Substitutions in a nanobody against a Streptomyces FCD domain-containing protein

The surface this nanobody covers on its target, an FCD domain-containing protein from Streptomyces, is mostly helical. It combines a glutamate-rich stretch with a patch of leucine and phenylalanine side chains. All structures here are computed, and each change in binding is a model's judgment of the interface, not a measurement.

Target sequence: MAAADAVRRVRRLAEVDPDAHQERLARALAHSAKISLDAGHDLRTALSAVAEAEELYLILAEESRSNIAAYAPYFQTALDLHADILEPLGRTTEAGALRRLRRTGDPTEVRRMILRGR

Starting nanobody: QVQLQESGGGLVQPGGSLRLSCAASGLISIIWSMGWFRQAPGKEREFVAMIRWYVGRTDYADSVKGRFTISRDNGKNTVYLQMDSLKPEDTAVYYCAANLNPLIPFREGQGELSWGQGTQVTVSS

Folding the sequences together gives this model.
């Protein structure tokens, strides 16, 4: 309840000024999704929320080289949460694909690849 | 695996419009972006448009900005490319693509994308 209200409020701010509020939105979404997972309900909404948080963390990481270091760990944590939400929904093949991406992608090595352009 | 099914191509006169569709099936919860590339005869495949799946932000090649609009249908796992004010230089095979690896950029990561079979668009008198 409170987490969903926080997401709604921050989303309105981010729609007006994304640069000022994108990070807050990503954090609120991930937090809301984690709360729903732990409570064992609203999992479809949680799935949407964590996936949006992932995309926002990628957008934030792409804005500068210093942002990659700051946001890659949050992106990786969101991938773990995404997979965890898929499991009780019975979508275990998709969860496995996300865990494979998380495991085989070294955040430091991926970060280096993006920064160097190869 | 993600399967992509394109439709909507055809022959149209200059100044006309077409709407391309691309339906995704399979492992759809791990799609981070979808979009379109095109390839004219004898040319390299080039980026046209992309939409981020959950955030909904879009990106366009300069040559199509203001004329093409990419969108997503909620709940149908389908993206659309509305093409208006078509020109002969838009003639190409249009390919739908999906990005299942969010660490690789859509525009630069063609070898990492999942691809449809393509649909022909011909703009001619």
């Amino acid at each position: 309840m409170a987490a969903a209200d926080a997401v709604r409020r921050v989303r309105r701010l981010a729609e007006v000024d994304p640069d000022a509020h994108q990070e807050r939105l990503a954090r609120a979404l991930a937090h809301s999704a984690k709360i729903s997972l732990d409570a064992g309900h609203d999992l479809r909404t949680a799935l949407s929320a964590v996936a949006e948080a992932e995309e926002l963390y990628l957008i934030l990481a792409e804005e500068s080289r210093s942002n990659i270091a700051a946001y890659a760990p949050y992106f990786q944590t969101a991938l773990d949460l995404h997979a965890d939400i898929l499991e009780p929904l019975g979508r275990t093949t998709e969860a496995g694909a996300l865990r494979r991406l998380r495991r085989t992608g070294d955040p430091t090595e991926v970060r280096r690849m993006i920064l160097r352009g190869r | 695996q993600v399967q992509l099914q394109e439709s909507g191509g055809g022959l149209v006169q200059p100044g006309g419009s077409l709407r391309l569709s691309c339906a995704a099936s399979g492992l759809i919860s791990i799609i981070w972006s979808m979009g379109w590339f095109r390839q004219a005869p004898g040319k390299e495949r080039e980026f046209v448009a992309m939409i981020r799946w959950y955030v909904g932000r879009t990106d366009y090649a300069d040559s199509v900005k203001g004329r093409f609009t990419i969108s997503r249908d909620n709940g149908k796992n389908t993206v659309y490319l509305q093409m208006d004010s078509l020109k002969p230089e838009d003639t190409a095979v249009y390919y739908c693509a999906a990005n299942l690896n969010p660490l690789i950029p859509f525009r630069e990561g063609q070898g990492e994308l999942s691809w449809g079979q393509g649909t022909q668009v011909t703009v001619s008198s």

Residues are numbered sequentially along each chain, not by an antibody scheme. The binder's CDR2 lies along the target helix carrying Glu55, Ile59 and Glu62. CDR1 reaches target Glu54, Glu94 and Leu98, while CDR3 meets target Phe75. Each trial makes substitutions in the current lead, initially this starting design, and is compared with it.

In trial 1, the Y54F/L103W variant is predicted to bind about as tightly as the current lead. In CDR2, Phe54 keeps the tyrosine's contacts with target Ala51 and Glu52 and its backbone hydrogen bond to Glu55, though it no longer rests against Glu55. In CDR3, Trp103 touches target Phe75 and Val110, just as leucine does, so the extra bulk finds no new partner. Neither substitution is kept.

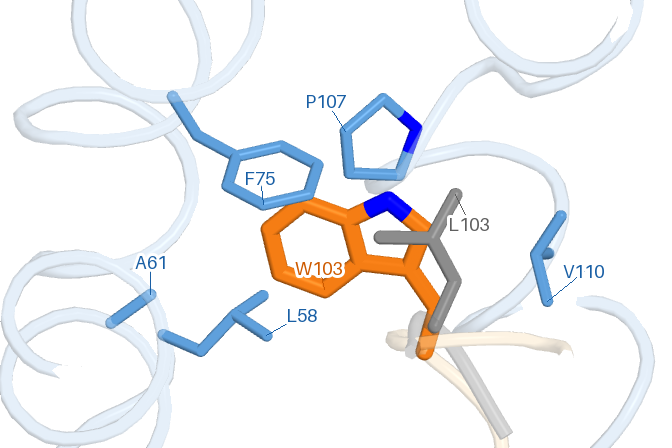
L103W near target Phe75 and Val110, with the old side chain in gray, the new one in orange and target residues in blue. Throughout, dashed lines are the polar contacts of just the one model drawn; the description keeps to bonds found in a majority of the models.

In trial 2, W53R/L103F shows better predicted binding. Binder Phe103 retains target Phe75 and Val110 and adds Leu101 and Met113. In CDR2, Arg53 makes the same backbone hydrogen bond to target Glu55 as tryptophan, while bringing positive charge to an acidic surface. Either wider hydrophobic contact or charge could account for the gain. The pair becomes part of the current lead.

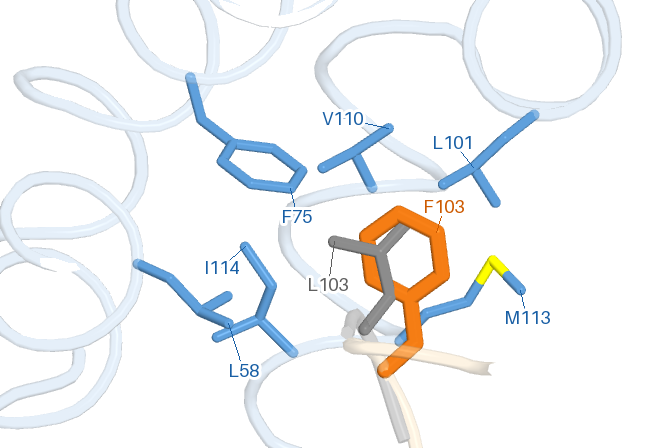
L103F among target Phe75, Leu101, Val110 and Met113.

In trial 3, W32L/R52F seems to hurt modelled binding. The binder's Trp32, in CDR1, lies against target Glu54, Phe75 and Leu79, whereas leucine only grazes Glu55 and Leu58. In CDR2, Phe52 keeps the arginine's contacts with target Glu55 and Ile59 but cannot form its salt bridge to Glu62. Losing the large tryptophan ring is a plausible cause, though the two effects are not separated. Both are dropped.

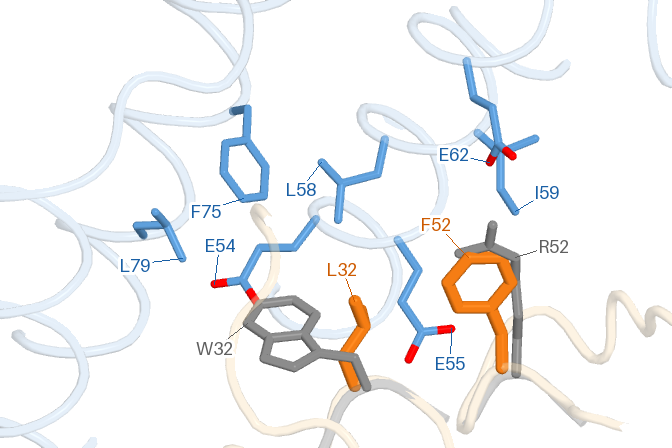
W32L/R52F beside target Glu54, Glu55, Leu58, Ile59, Glu62, Phe75 and Leu79.

In trial 4, with R52W present, predicted binding appears enhanced. The binder gives up its salt bridge to target Glu62, and Trp52 settles against Glu55 and Leu58. Nearby, binder Tyr54 gains contact with target Ser48 and Glu55. A broad ring covering the helix appears to be worth more here than an ion pair, whose benefit is often offset by the cost of shedding water. R52W is carried forward.

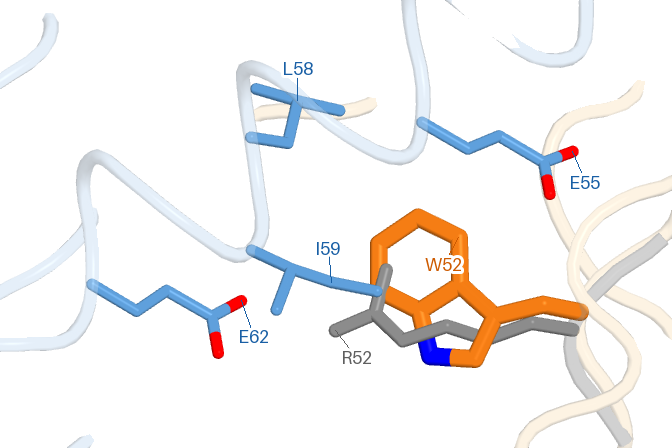
R52W alongside target Glu55, Leu58, Ile59 and Glu62.

In trial 5, the W52F variant is expected to bind less tightly than the current lead. Binder Phe52 touches target Glu55 and Ile59 but misses Leu58, and binder Phe103 loses target Leu101. Aromatic character alone is apparently not enough, and the reach of the larger indole probably matters. Trp52 stays.

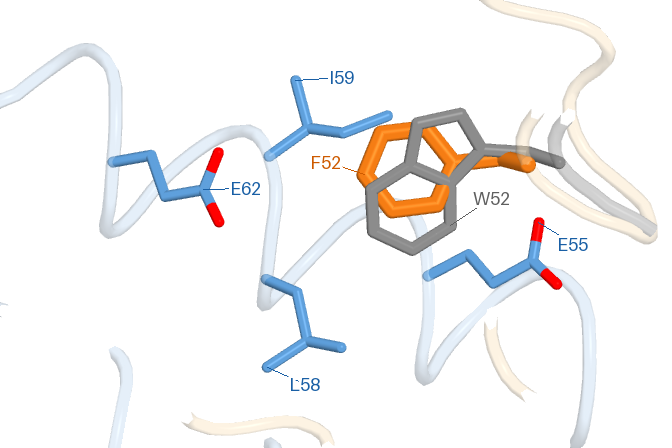
W52F with target Glu55, Leu58, Ile59 and Glu62.

In trial 6, I30Y shows poorer computed binding. Isoleucine at this CDR1 position sits against target Leu98, while tyrosine meets Ala97 instead. Binder Leu27 also loses target Thr93 and Glu94, and the backbone of binder Ile28 loses its hydrogen bond to Glu94. The longer, rigid side chain may fit poorly where an aliphatic one reaches Leu98. Ile30 is retained.

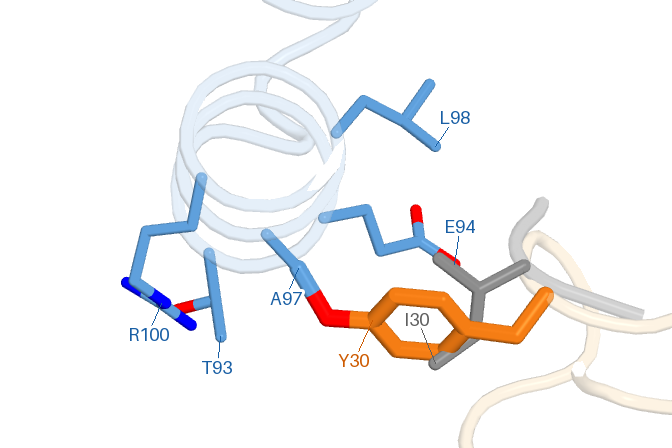
I30Y near target Thr93, Glu94, Ala97 and Leu98.

In trial 7, R53H seems to weaken predicted binding. Histidine preserves the backbone hydrogen bond to target Glu55, so the direct contact does not explain the drop. Elsewhere, binder Tyr54 loses target Ser48 and binder Ile28 loses its bond to Glu94. One possibility is that arginine's charge suits this acidic region better than a largely neutral histidine. The current lead keeps Arg53.

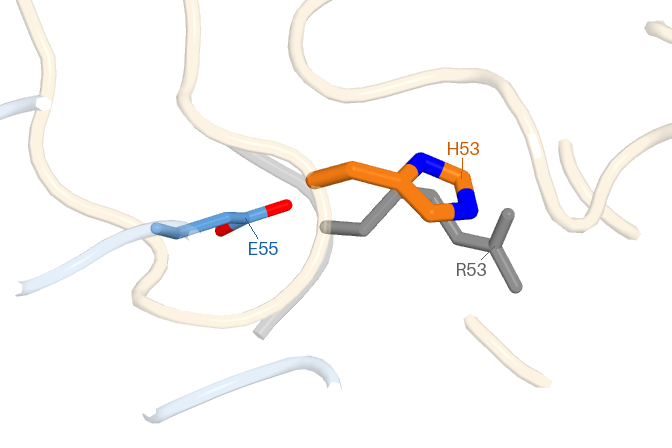
R53H next to target Glu55.

In trial 8, modelled binding appears unaffected by P105V. This CDR3 position exchanges a contact with target Gly117 for one with Glu62. Binder Trp32 gains a hydrogen bond to target Glu54, while binder Ser29 loses one to Arg91. These trades may cancel, and the proline's rigidity seems dispensable. The substitution is not adopted.

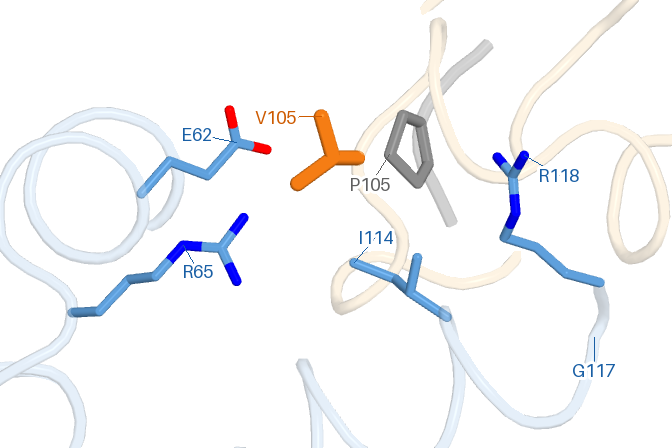
P105V near target Glu62 and Gly117.

In trial 9, the Y54G variant is predicted to bind far less tightly than the current lead. Glycine keeps the backbone hydrogen bond to target Glu55, but the tyrosine's packing against Ser48, Ala51, Glu52 and Glu55 disappears. The backbone bond evidently needs support from a side chain covering the helix, and glycine may also loosen the loop. Y54G is discarded.

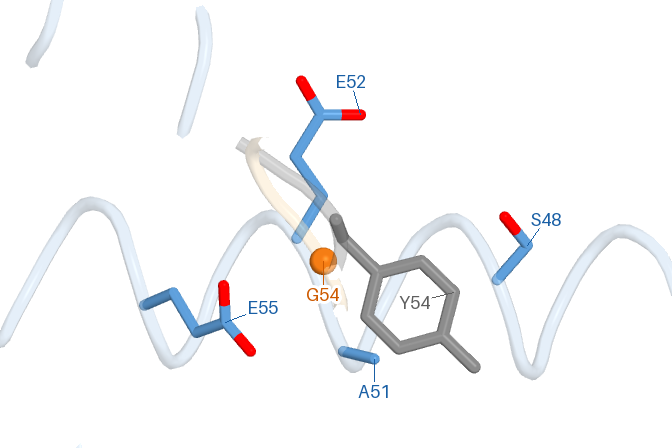
Y54G beside target Ser48, Ala51, Glu52 and Glu55.

In trial 10, Y54G/V55T shows much poorer predicted binding. Binder position 54 again loses its packing. Its neighbor Thr55, similar to valine in shape but more polar, keeps target Glu55 and Leu56 and loses Ile59. The backbone bond from binder Arg53 to target Glu55 also goes. Since Y54G alone already causes a large drop, the cost of threonine is unclear. Neither is kept.

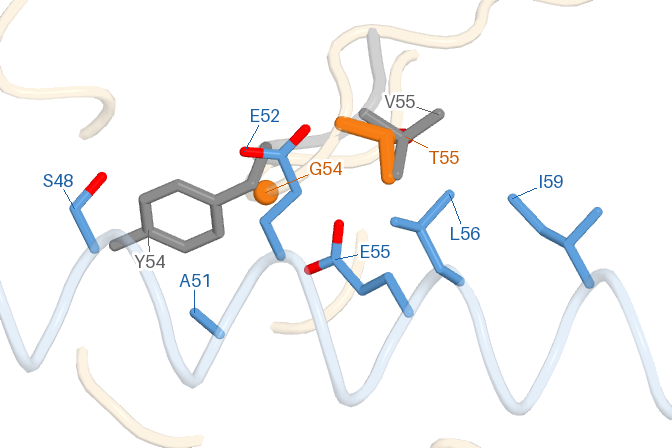
Y54G/V55T along target Ala51, Glu52, Glu55, Leu56 and Ile59.

In trial 11, S29K seems to do nothing to computed binding. The binder's Ser29, in CDR1, touches target Leu86 and hydrogen-bonds to Arg91 and Glu94, whereas lysine finds no lasting partner. Binder Leu27 and Ile28 also let go of target Glu94, while binder Val55 gains Glu52 and Phe103 gains Gly105. The contacts do not readily explain the unchanged result, but this edge of CDR1 may contribute little. Ser29 remains.

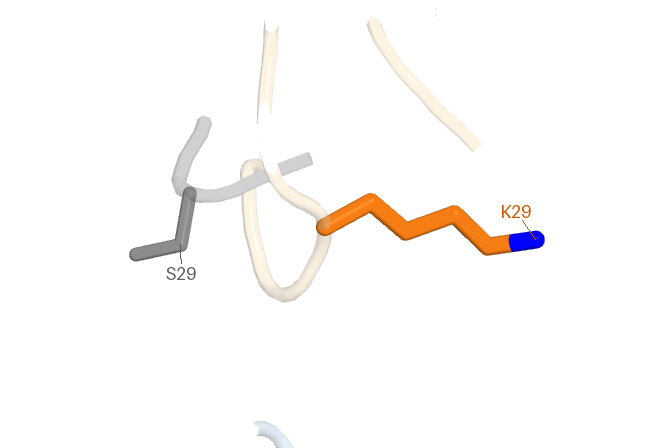
S29K with the old binder laid onto the new pose and no target residue close enough to be drawn.

In trial 12, in the presence of Y54R/Q110K, predicted binding appears stronger. Binder Arg54 is long enough to keep the tyrosine's contacts with target Ala51, Glu52 and Glu55, though not Ser48, and the backbone bond survives. Binder Trp32 gains a hydrogen bond to target Glu54 and contact with Glu55. Neither glutamine nor lysine at CDR3 position 110 steadily touches the target. Both substitutions add positive charge, which may favor this acidic surface even without a new salt bridge, so neither can take sole credit. Both enter the current lead.

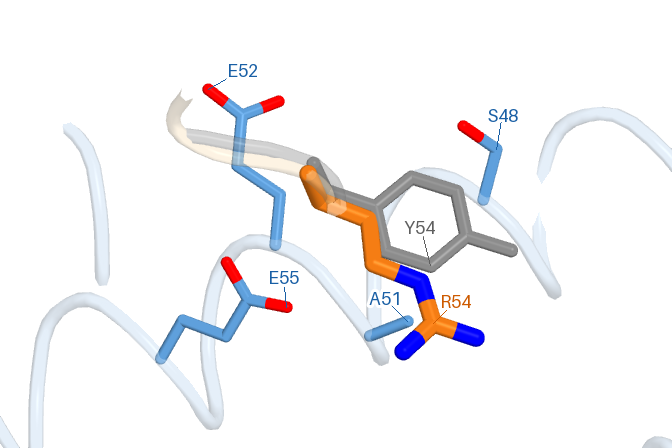
Y54R with target Ser48, Ala51, Glu52 and Glu55.

In trial 13, the I30L variant is expected to bind about as tightly as the current lead. Leucine touches target Ala97 and Leu98, as isoleucine now does. The site seems to accept either branching pattern in an aliphatic side chain of this size. The lead is unchanged.

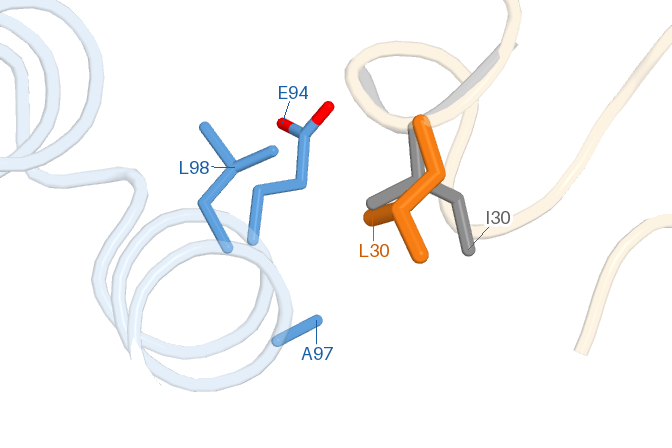
I30L beside target Glu94, Ala97 and Leu98.

In trial 14, R53N/R57Y shows far poorer modelled binding. Binder Asn53 loses the backbone bond and only brushes target Glu55. Further along CDR2, Tyr57 keeps target Ile59 but lacks the arginine's hydrogen bond to Gln22 and salt bridge to Glu63. Removing these bonds together with two positive charges probably explains the loss, although each substitution's share is unknown. Both arginines stay.

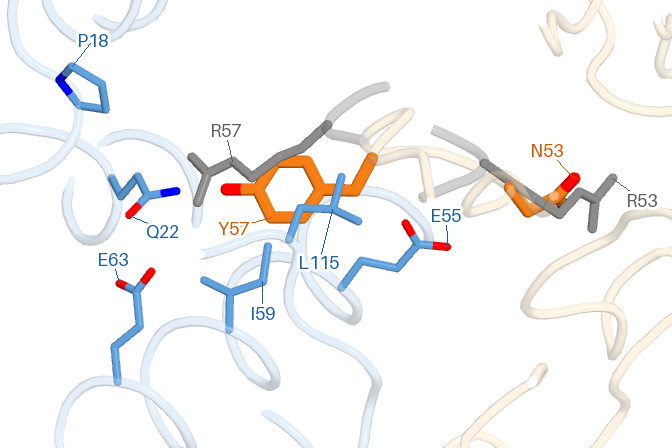
R53N/R57Y near target Gln22, Glu55, Ile59 and Glu63.

In trial 15, I30L/F103E seems to make no difference to predicted binding. Binder Leu30 again matches isoleucine at target Ala97 and Leu98. Binder Phe103, which by now touches only target Phe75, gives way to a glutamate lying against Met113 and the like-charged Glu109. Any repulsion carries no evident cost. Because I30L is neutral alone, position 103 appears tolerant in this lead. The pair is not adopted.

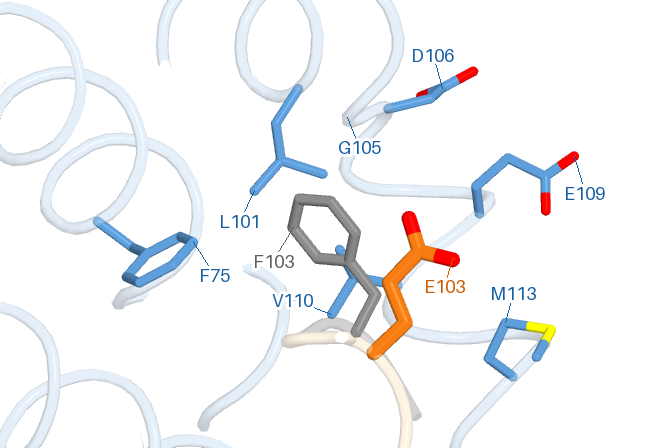
F103E among target Phe75, Glu109 and Met113.

In trial 16, with S29G/R54T, computed binding appears diminished. Binder Gly29 loses the serine's hydrogen bonds to target Glu94 and only skims the surface. Binder Thr54 keeps target Ala51, Glu52 and the backbone bond to Glu55, and adds another hydrogen bond to Glu55, but no longer lies against that residue. Given the tolerance of S29K, the shorter, uncharged residue at 54 is the likelier cause, though glycine's flexibility could contribute. Both are dropped.

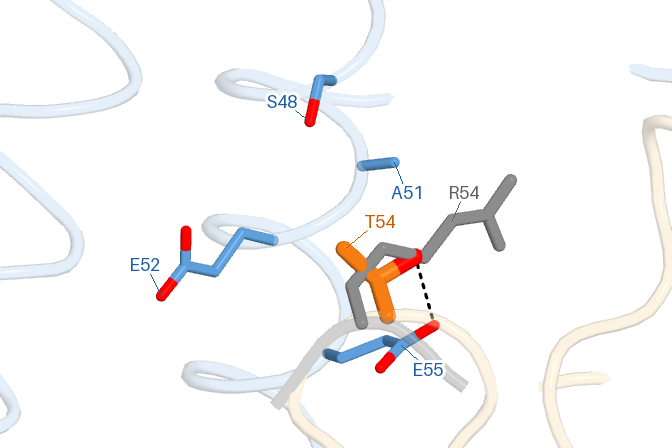
R54T beside target Ala51, Glu52 and Glu55.

The best design overall is the lead from trial 12, which carries R52W/W53R/Y54R/L103F/Q110K. It is predicted to bind far better than the starting nanobody, and its interface is modelled with confidence.

Final nanobody: QVQLQESGGGLVQPGGSLRLSCAASGLISIIWSMGWFRQAPGKEREFVAMIWRRVGRTDYADSVKGRFTISRDNGKNTVYLQMDSLKPEDTAVYYCAANLNPFIPFREGKGELSWGQGTQVTVSS

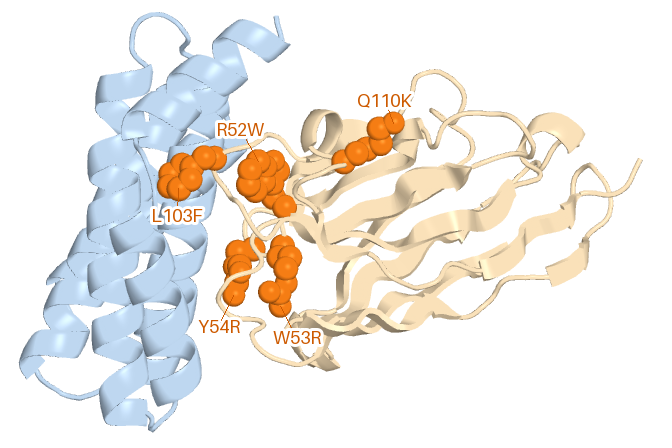
The whole final complex, with the target in pale blue, the binder in pale orange and the side chains that differ from the start as orange spheres.

The predictions favor a binder whose CDR2 holds target Glu55 through backbone hydrogen bonds from positions 53 to 55 and covers the surrounding helix with large side chains. They favor tryptophan at binder position 52, reaching target Leu58, and a long or aromatic residue at 54, over Ala51 and Glu52. Arginine is preferred to histidine at binder position 53. Binder Arg57, facing target Gln22 and Glu63, Val55, against Leu56 and Ile59, and Trp32, spanning Glu54 and the hydrophobic patch around Phe75, all look worth keeping, although each is changed only alongside another substitution. Binder position 30 suits isoleucine or leucine against target Leu98, while 29, 103 and 105 leave room for variation. The predictions weigh against glycine at 54, phenylalanine in place of tryptophan at 52, tyrosine at 30, and stripping the arginines from CDR2 once position 52 holds its tryptophan.